The nanobody covered a surface of the Thermosulfurimonas nucleotidyltransferase domain-containing protein where a glutamate-rich helical face lies beside a short strand and a group of hydrophobic side chains. All the structures were computed, and every change in binding described here was a prediction rather than a measurement.

Target: MVAPREIQNVEDLREFLRRFVLGRRVRIYLFGSRARGDSTETSDVDLALEGPPEEVRRLLVELSEICEESCLPQKVDLVDLNLVEESFRQRVRKEGILWAP

Starting nanobody: QVQLVESGGGLVQAGGSLRLSCAASESLSSLLQIGWFRQAPGPEREFVATIVLSDGSTYYRNSVKGRFTISRDNAKNTVYLQMNNMKPEDTAVYYCAALRLSKERPGYVRRYWGQGTQVTVSS

Predicted starting complex, target first:
Amino acid sequence: MVAPREIQNVEDLREFLRRFVLGRRVRIYLFGSRARGDSTETSDVDLALEGPPEEVRRLLVELSEICEESCLPQKVDLVDLNLVEESFRQRVRKEGILWAP
Amino acid sequence: QVQLVESGGGLVQAGGSLRLSCAASESLSSLLQIGWFRQAPGPEREFVATIVLSDGSTYYRNSVKGRFTISRDNAKNTVYLQMNNMKPEDTAVYYCAALRLSKERPGYVRRYWGQGTQVTVSS
Repeated sequence: MVAPREIQNVEDLREFLRRFVLGRRVRIYLFGSRARGDSTETSDVDLALEGPPEEVRRLLVELSEICEESCLPQKVDLVDLNLVEESFRQRVRKEGILWAP
Repeated sequence: QVQLVESGGGLVQAGGSLRLSCAASESLSSLLQIGWFRQAPGPEREFVATIVLSDGSTYYRNSVKGRFTISRDNAKNTVYLQMNNMKPEDTAVYYCAALRLSKERPGYVRRYWGQGTQVTVSS
């Protein structure tokens, strides 16, 4: 697995996430301003995870630690899609960008 | 809002021991995980140790394995970091950090930080 310090920008994070979910039944969507195209360089990175509830929960904890130790200047917000309202989930699927797998 | 209060920092000689405490303002069972980061002079906090509260699993930065132990006391809503065989490179401000599901924004995960406690290891 890539060392967290090697994650220095948003593109590094995307490449890490593709490898991070290999062999797991989890999808990760980018959503929010960066997915809509109205973000700035400093905007948060909003990520939503969908998949089996226990697997998503484990990955949320792991990702939170990885992102915190990374060299990313941006804040990463993590969301469990199992726990949101259906309208939110549909908006993520409609407006979001699948980042992983 | 989770409040985290660290205590137990101070000055210790190389090879010595120190125990940090982190008291949480709510039950540990309501958190996803709680643990410790540290920041030496420099811009980045680094992970030290964490405990996953659902199953008690513990995780450590490689450089502290065998020297540091994280533990909890659920009755006191407190997590401890026992630091043995301390080295000058352990000098840092140590921060307690907890993860919890947000009650205000369903599905979101939030991290909360304490104010930090200074640990200094002299040679």

Numbering runs sequentially along each chain, not by an antibody scheme. In the starting model, CDR1 and framework residues lay against the target's helix around Val61, Glu65, Glu68 and Glu69, while CDR3 made backbone hydrogen bonds to its strand at Leu78 and Asp80. Every mutation was in the nanobody, and each mutant was compared with its parent, the best design up to that point.

Leu32 to Ile in CDR1, with Lys103 to Asp in CDR3, was predicted to improve binding. Leu32 had only grazed the target's Arg57 and Val61, whereas Ile32 settled against Arg57. Position 103 made no lasting contact either way, so better packing was a plausible cause, though an effect of the charge reversal could not be excluded. This mutant became the parent.

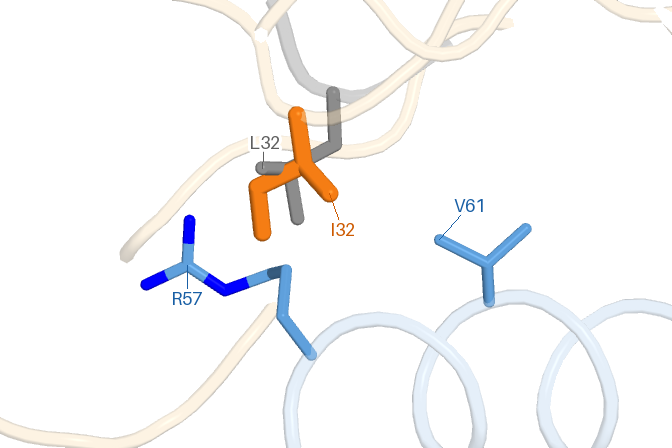
Leu32 to Ile beside Arg57 and Val61, with the old side chain in gray, the new one in orange and target residues in blue. These views use one predicted model apiece and draw its polar contacts as dashes; only those that persist from model to model count as bonds in the text.

With Ile34 to Val in CDR1 and Val52 to Tyr in CDR2, the modelled interaction got stronger. Val52 had scarcely reached the target's Val61, but the tyrosine lay against both Val61 and Arg58. Nearby, the nanobody's Thr50 gained a hydrogen bond to Glu65, and its Asp55 and Ser57 engaged Arg58. Position 34 stayed out of contact, which suggested that CDR2 supplied the gain. Both mutations were kept.

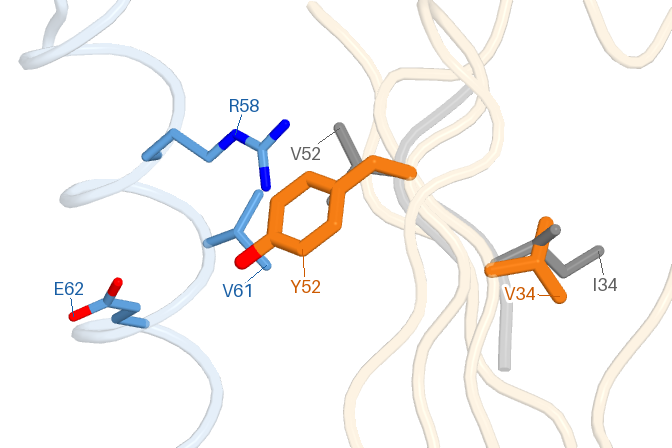
Val52 to Tyr and Ile34 to Val, with the target's Arg58, Val61 and Glu62.

Gln33 to Ser in CDR1, plus Leu101 to Tyr in CDR3, outperformed the parent in silico. Serine still touched the target's Val61, as glutamine had. Leu101 had rested only on the target's Leu83, while Tyr101 covered Leu60, Asp80 and Leu83 and hydrogen-bonded to Asp80. A ring with a polar tip seemed well matched to two leucines beside a carboxylate. The pair was carried forward.

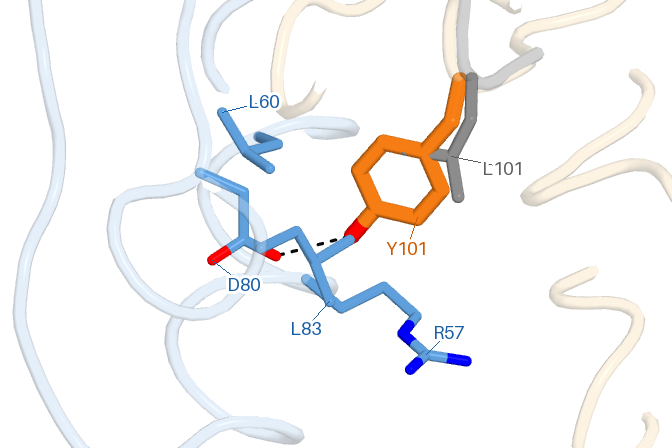
Leu101 to Tyr among the target's Arg57, Leu60, Asp80 and Leu83.

Leu99 to Trp and Gly107 to Lys, both in CDR3, ranked far worse. Trp99 kept the target's Val61 but lost Ser64, and Lys107 added packing on Val79, Val84 and Phe88. The nanobody's Ser33, Phe37 and Phe47 each lost a contact with the helix, as though the extra bulk had shifted the fit. The parent stayed.

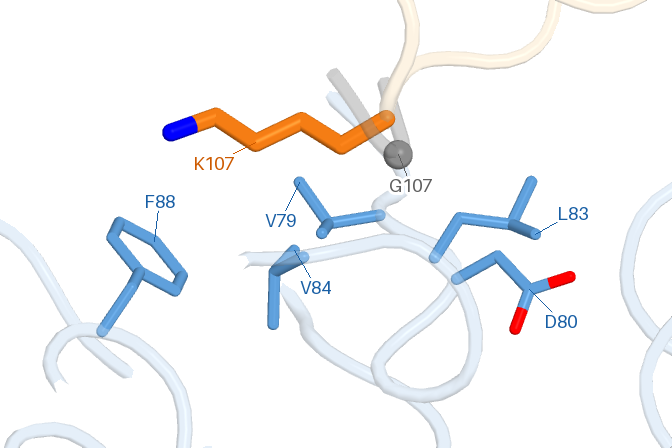
Gly107 to Lys near the target's Val79, Asp80, Leu83, Val84 and Phe88.

Tyr101 to Leu, with Pro106 to Ser in CDR3, was predicted to impair binding severely and was dropped. Leucine held only the target's Leu83, giving up Leu60 and Asp80, and the nanobody's Tyr108 came off Phe88. Position 106 was marginal to the interface in both forms, although removing proline may also have loosened the loop.

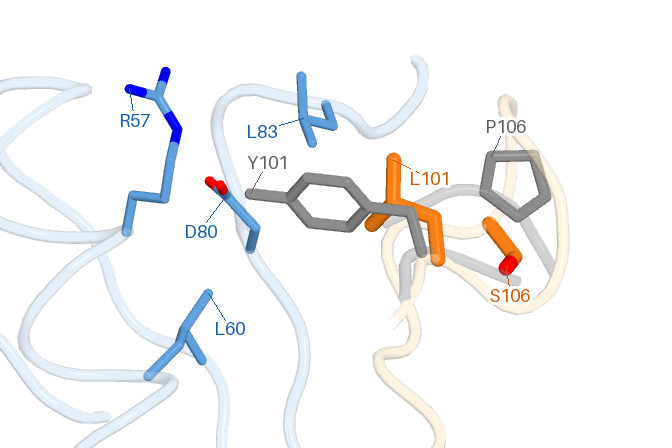
Tyr101 to Leu and Pro106 to Ser, with the target's Leu60, Asp80 and Leu83.

Ser33 to Trp, paired with Thr50 to Asn in CDR2, underperformed badly in silico and was discarded. Tryptophan reached the target's Glu65 as well as Val61, but Asn50 lost the threonine's hydrogen bond and packing with Glu65. The framework's Phe37 and Phe47 also lost helix contacts, so the large ring may have crowded this part of the interface.

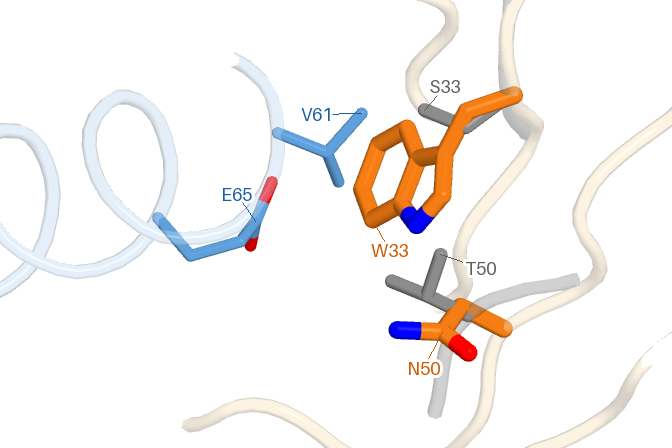
Ser33 to Trp and Thr50 to Asn opposite the target's Val61 and Glu65.

After Tyr59 to Leu in CDR2 and Gly107 to Thr, the modelled interaction was much weaker, and neither was kept. Position 59 only brushed the helix before and after. Thr107 preserved the backbone bond to the target's Asp80 and touched Leu83 and Val84, but the nanobody's Tyr108 lost Phe88. A branched side chain may have fitted poorly so close to the strand.

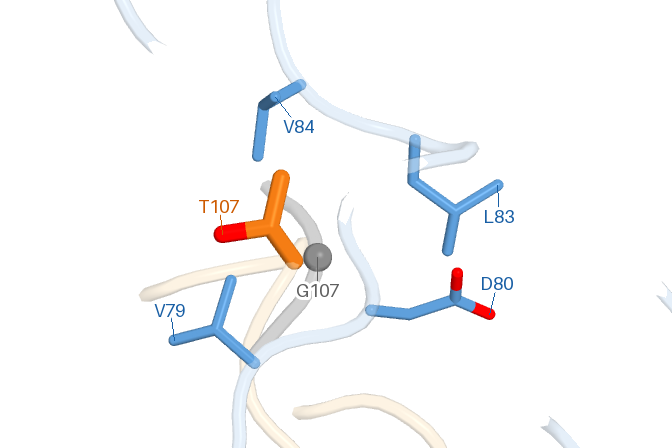
Gly107 to Thr beside the target's Val79, Asp80, Leu83 and Val84.

Asp55 to Gln in CDR2, with Tyr101 to Val, ranked worse and was set aside. Glutamine replaced an unfavorable approach to the target's Glu54 with a hydrogen bond, but forfeited the salt bridge to Arg58. Val101 touched only Leu83, apparently too short to span the site the tyrosine had filled.

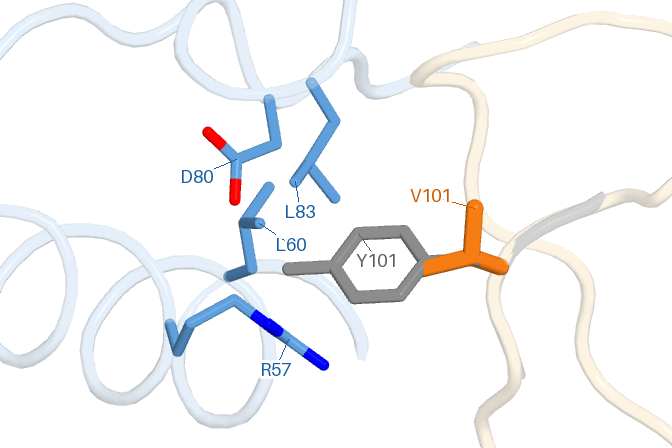
Tyr101 to Val facing the target's Leu60, Asp80 and Leu83.

Tyr59 to Arg with Gly107 to Ala left predicted binding essentially unchanged, and the parent stood. Where tyrosine had skimmed the target's Glu62, arginine packed on it and formed a salt bridge with Glu65. Ala107 touched Leu83 and Val84, while the nanobody's Tyr108 again lost Phe88. Either a methyl was small enough to be tolerated, or the new charge pairing offset its cost.

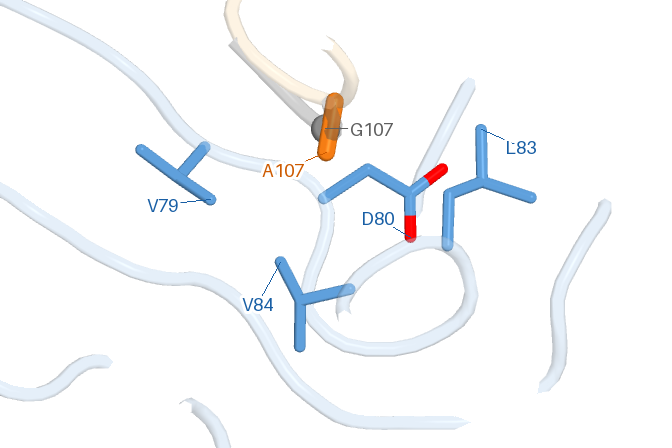
Gly107 to Ala next to the target's Val79, Asp80, Leu83 and Val84.

Ile32 to Leu together with Gly107 to Phe underperformed in silico and went no further. Ile32, which in this parent rested on the target's Val61, gave way to a leucine on Arg57. Phe107 packed on Leu83 and Val84, but the nanobody's Tyr108 lost Phe88 and its Phe47 lost packing on Glu69. New contacts at 107 again seemed to come at the expense of existing ones.

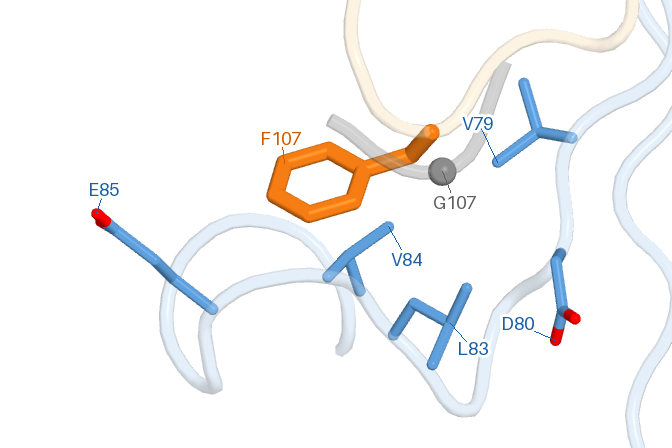
Gly107 to Phe near the target's Asp80, Leu83, Val84 and Glu85.

Ser33 to Asn and Thr50 to Ser ranked level with the parent and were not adopted. Asn33 still met the target's Val61, and Ser50 kept the hydrogen bond to Glu65, though the nanobody's Ser57 lost its bond to Arg58. A modest side chain at 33 and a hydroxyl at 50 appeared sufficient.

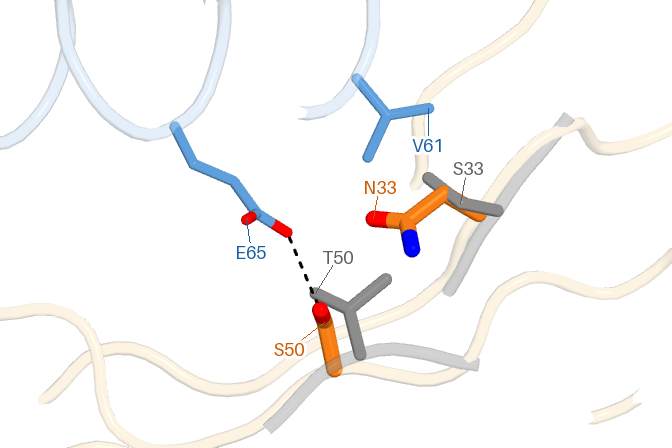
Thr50 to Ser and Ser33 to Asn opposite the target's Val61 and Glu65.

For Arg105 to Leu and Tyr108 to Phe, both in CDR3, the modelled interaction held steady, so the parent was retained. Arg105 had hardly touched the target's Asp77, leaving little for leucine to lose. Phe108 kept Val79 and Phe88 and exchanged Asp77 for Phe31, suggesting that the ring mattered more than its hydroxyl.

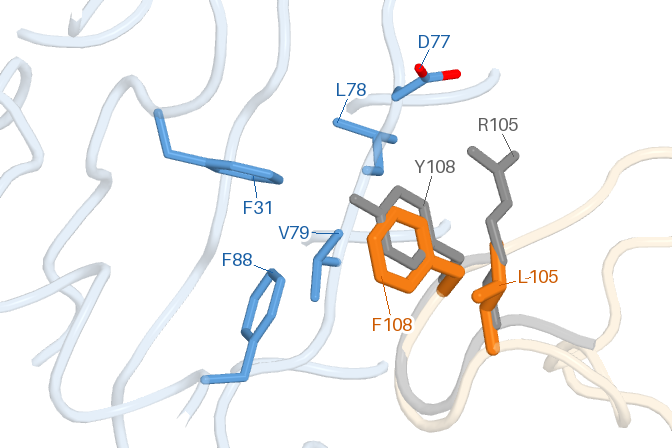
Tyr108 to Phe and Arg105 to Leu, with the target's Phe31, Asp77, Val79 and Phe88.

Ser57 to Thr in CDR2, with Gly107 to Val, was predicted to impair binding sharply and was rejected. Thr57 kept the hydrogen bond to the target's Arg58. Val107 packed on Val79 and Val84 but lost the backbone bond to Asp80, while the nanobody's Tyr101 lost packing on Asp80 and its Tyr108 left Phe88. The branched valine was the likelier cause.

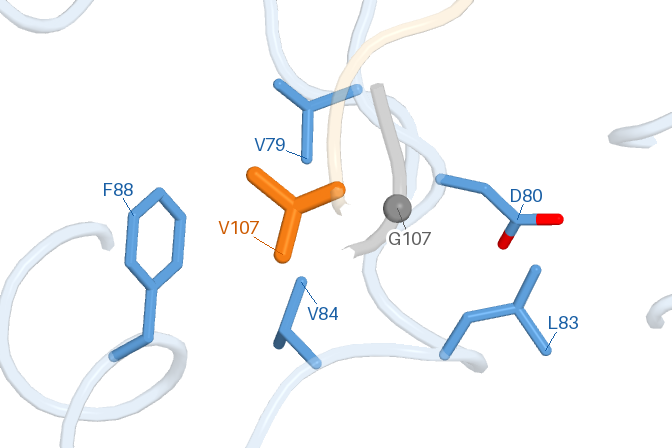
Gly107 to Val among the target's Val79, Asp80, Val84 and Phe88.

Leu99 to Phe plus Tyr108 to Arg ranked far below the parent, which remained in place. Arg108 formed a salt bridge with the target's Asp77 but abandoned Phe88. Phe99 added Glu65 to the leucine's contacts, yet the nanobody's Ser33, Phe37 and Phe47 lost the same helix contacts as with Trp99. That repetition hinted that an aromatic ring was too large at 99.

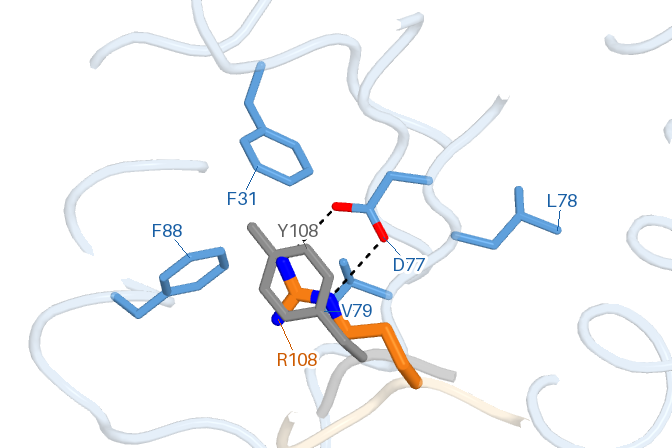
Tyr108 to Arg near the target's Phe31, Asp77, Val79 and Phe88.

Tyr108 to Phe, this time with Arg111 to Met in CDR3, performed on a par with the parent in silico and did not replace it. Phe108 again sat among the target's Phe31, Val79 and Phe88. Met111 traded the arginine's hydrogen bond to Ser64 for packing on Ser64 and Glu68, so a positive charge seemed dispensable there.

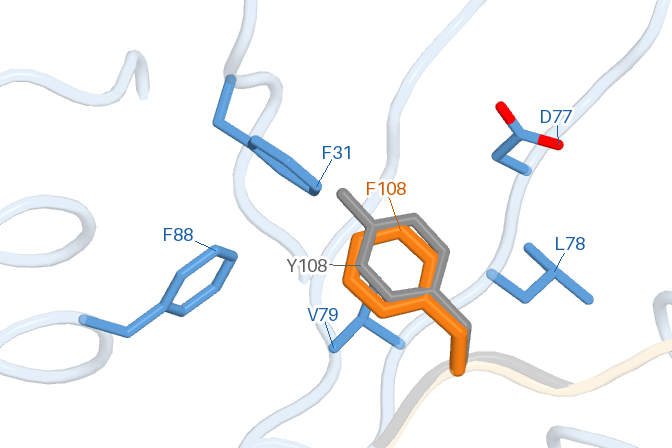
Tyr108 to Phe against the target's Phe31, Val79 and Phe88.

With Ile32 to Lys and Arg105 to Trp, the modelled interaction got weaker, and both were dropped. Lys32 left the target's Val61 and put its positive charge beside Arg57, a probable source of repulsion. Trp105 found no stable partner, whereas the arginine had at least grazed the target's Asp77.

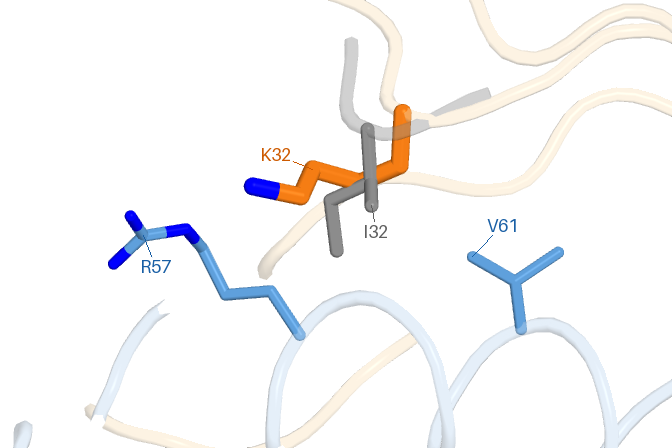
Ile32 to Lys beside the target's Arg57 and Val61.

Tyr52 to Leu and Tyr59 to Glu made no appreciable difference to predicted binding, and the parent was kept. Leu52 held the target's Arg58 and swapped Val61 for Arg57, so leucine could apparently stand in for the ring. Glu59 approached the like-charged Glu62, and CDR3 lost some packing on the strand. The contacts did not explain why these changes cost so little.

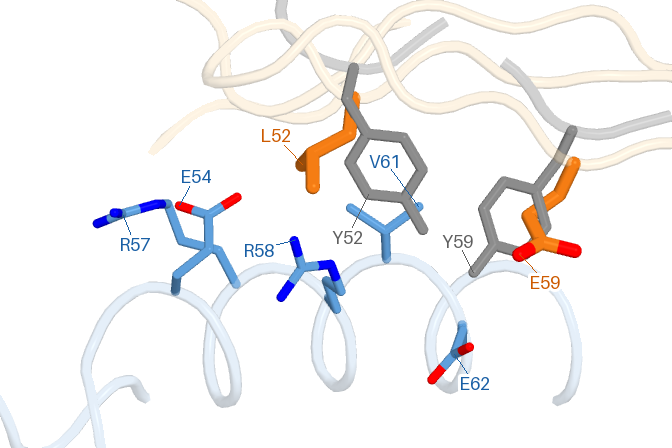
Tyr52 to Leu and Tyr59 to Glu along the target's Arg57, Arg58, Val61 and Glu62.

Ile32 to Arg combined with Tyr101 to Arg ranked much worse and was discarded. The nanobody adopted a different pose, with Arg32 leaving the target's Val61 for a salt bridge to Glu69 and Arg101 making no persistent contact. Charging two positions that had packed on hydrophobic residues probably undermined the original arrangement.

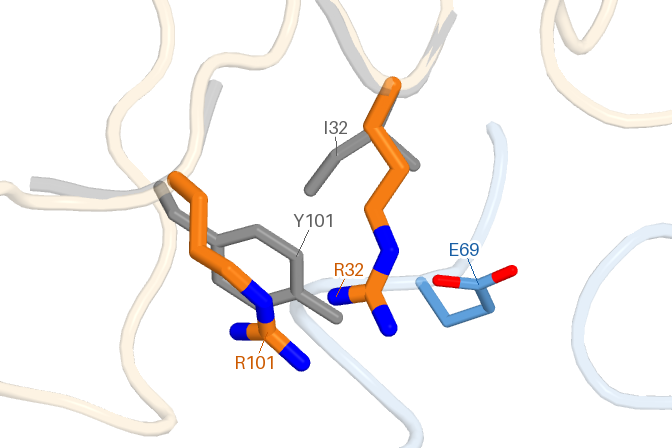
Tyr101 to Arg and Ile32 to Arg, with the target's Glu69 and the old binder laid onto the new pose.

Ser33 to Phe with Tyr101 to Leu underperformed severely in silico and was not kept. The complex could not be modelled with confidence, so no new contacts could be assigned. Losing the tyrosine's hold on the target's Leu60 and Asp80 while adding bulk beside Val61 was a possible explanation, consistent with earlier mutants at both positions.

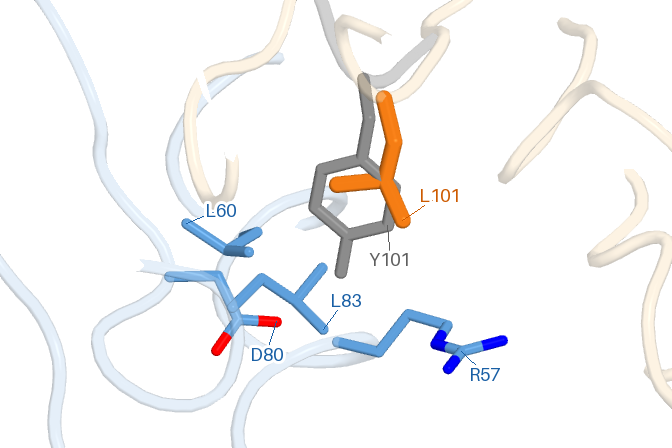
Tyr101 to Leu laid onto the parent's pose, near the target's Leu60, Asp80 and Leu83.

The best design overall was therefore the third mutant, carrying Leu32 to Ile, Gln33 to Ser, Ile34 to Val, Val52 to Tyr, Leu101 to Tyr and Lys103 to Asp. It ranked far better than the starting nanobody, and its interface was predicted with confidence.

Final nanobody: QVQLVESGGGLVQAGGSLRLSCAASESLSSLISVGWFRQAPGPEREFVATIYLSDGSTYYRNSVKGRFTISRDNAKNTVYLQMNNMKPEDTAVYYCAALRYSDERPGYVRRYWGQGTQVTVSS

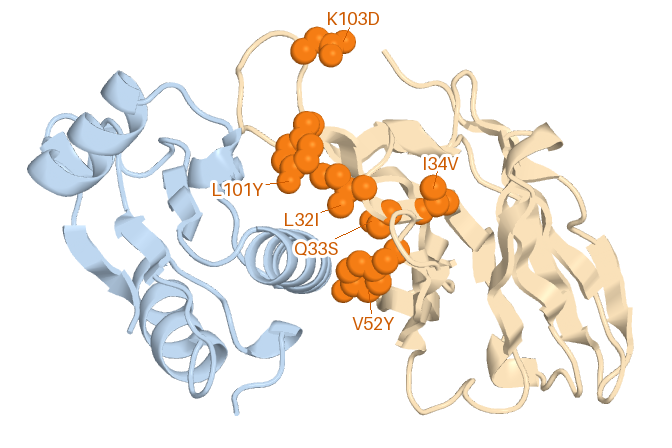
The final complex, with the target in pale blue, the nanobody in pale orange and side chains that differ from the start as orange spheres.

Because mutations always came in pairs, the preferences at single positions remained inferences. Along the strand, the predictions favored a CDR3 whose Gly107 and Val109 bonded through the backbone to the target's Asp80 and Leu78. They favored tyrosine at 101 to span the target's Leu60, Asp80 and Leu83, since every mutant that replaced it ranked worse, and tyrosine or phenylalanine at 108 against Val79 and Phe88.

Along the helix, they favored isoleucine at 32, a small polar residue at 33 and leucine at 99, all around the target's Val61. Tyrosine or leucine at 52 suited the target's Arg58, and a hydroxyl at 50 suited Glu65, with the framework's Phe37, Phe47 and Trp113 covering the acidic end. The things to avoid, by these predictions, were aromatic bulk at 33 or 99, anything larger than alanine at 107, and positive charge at 32, 101 or 108.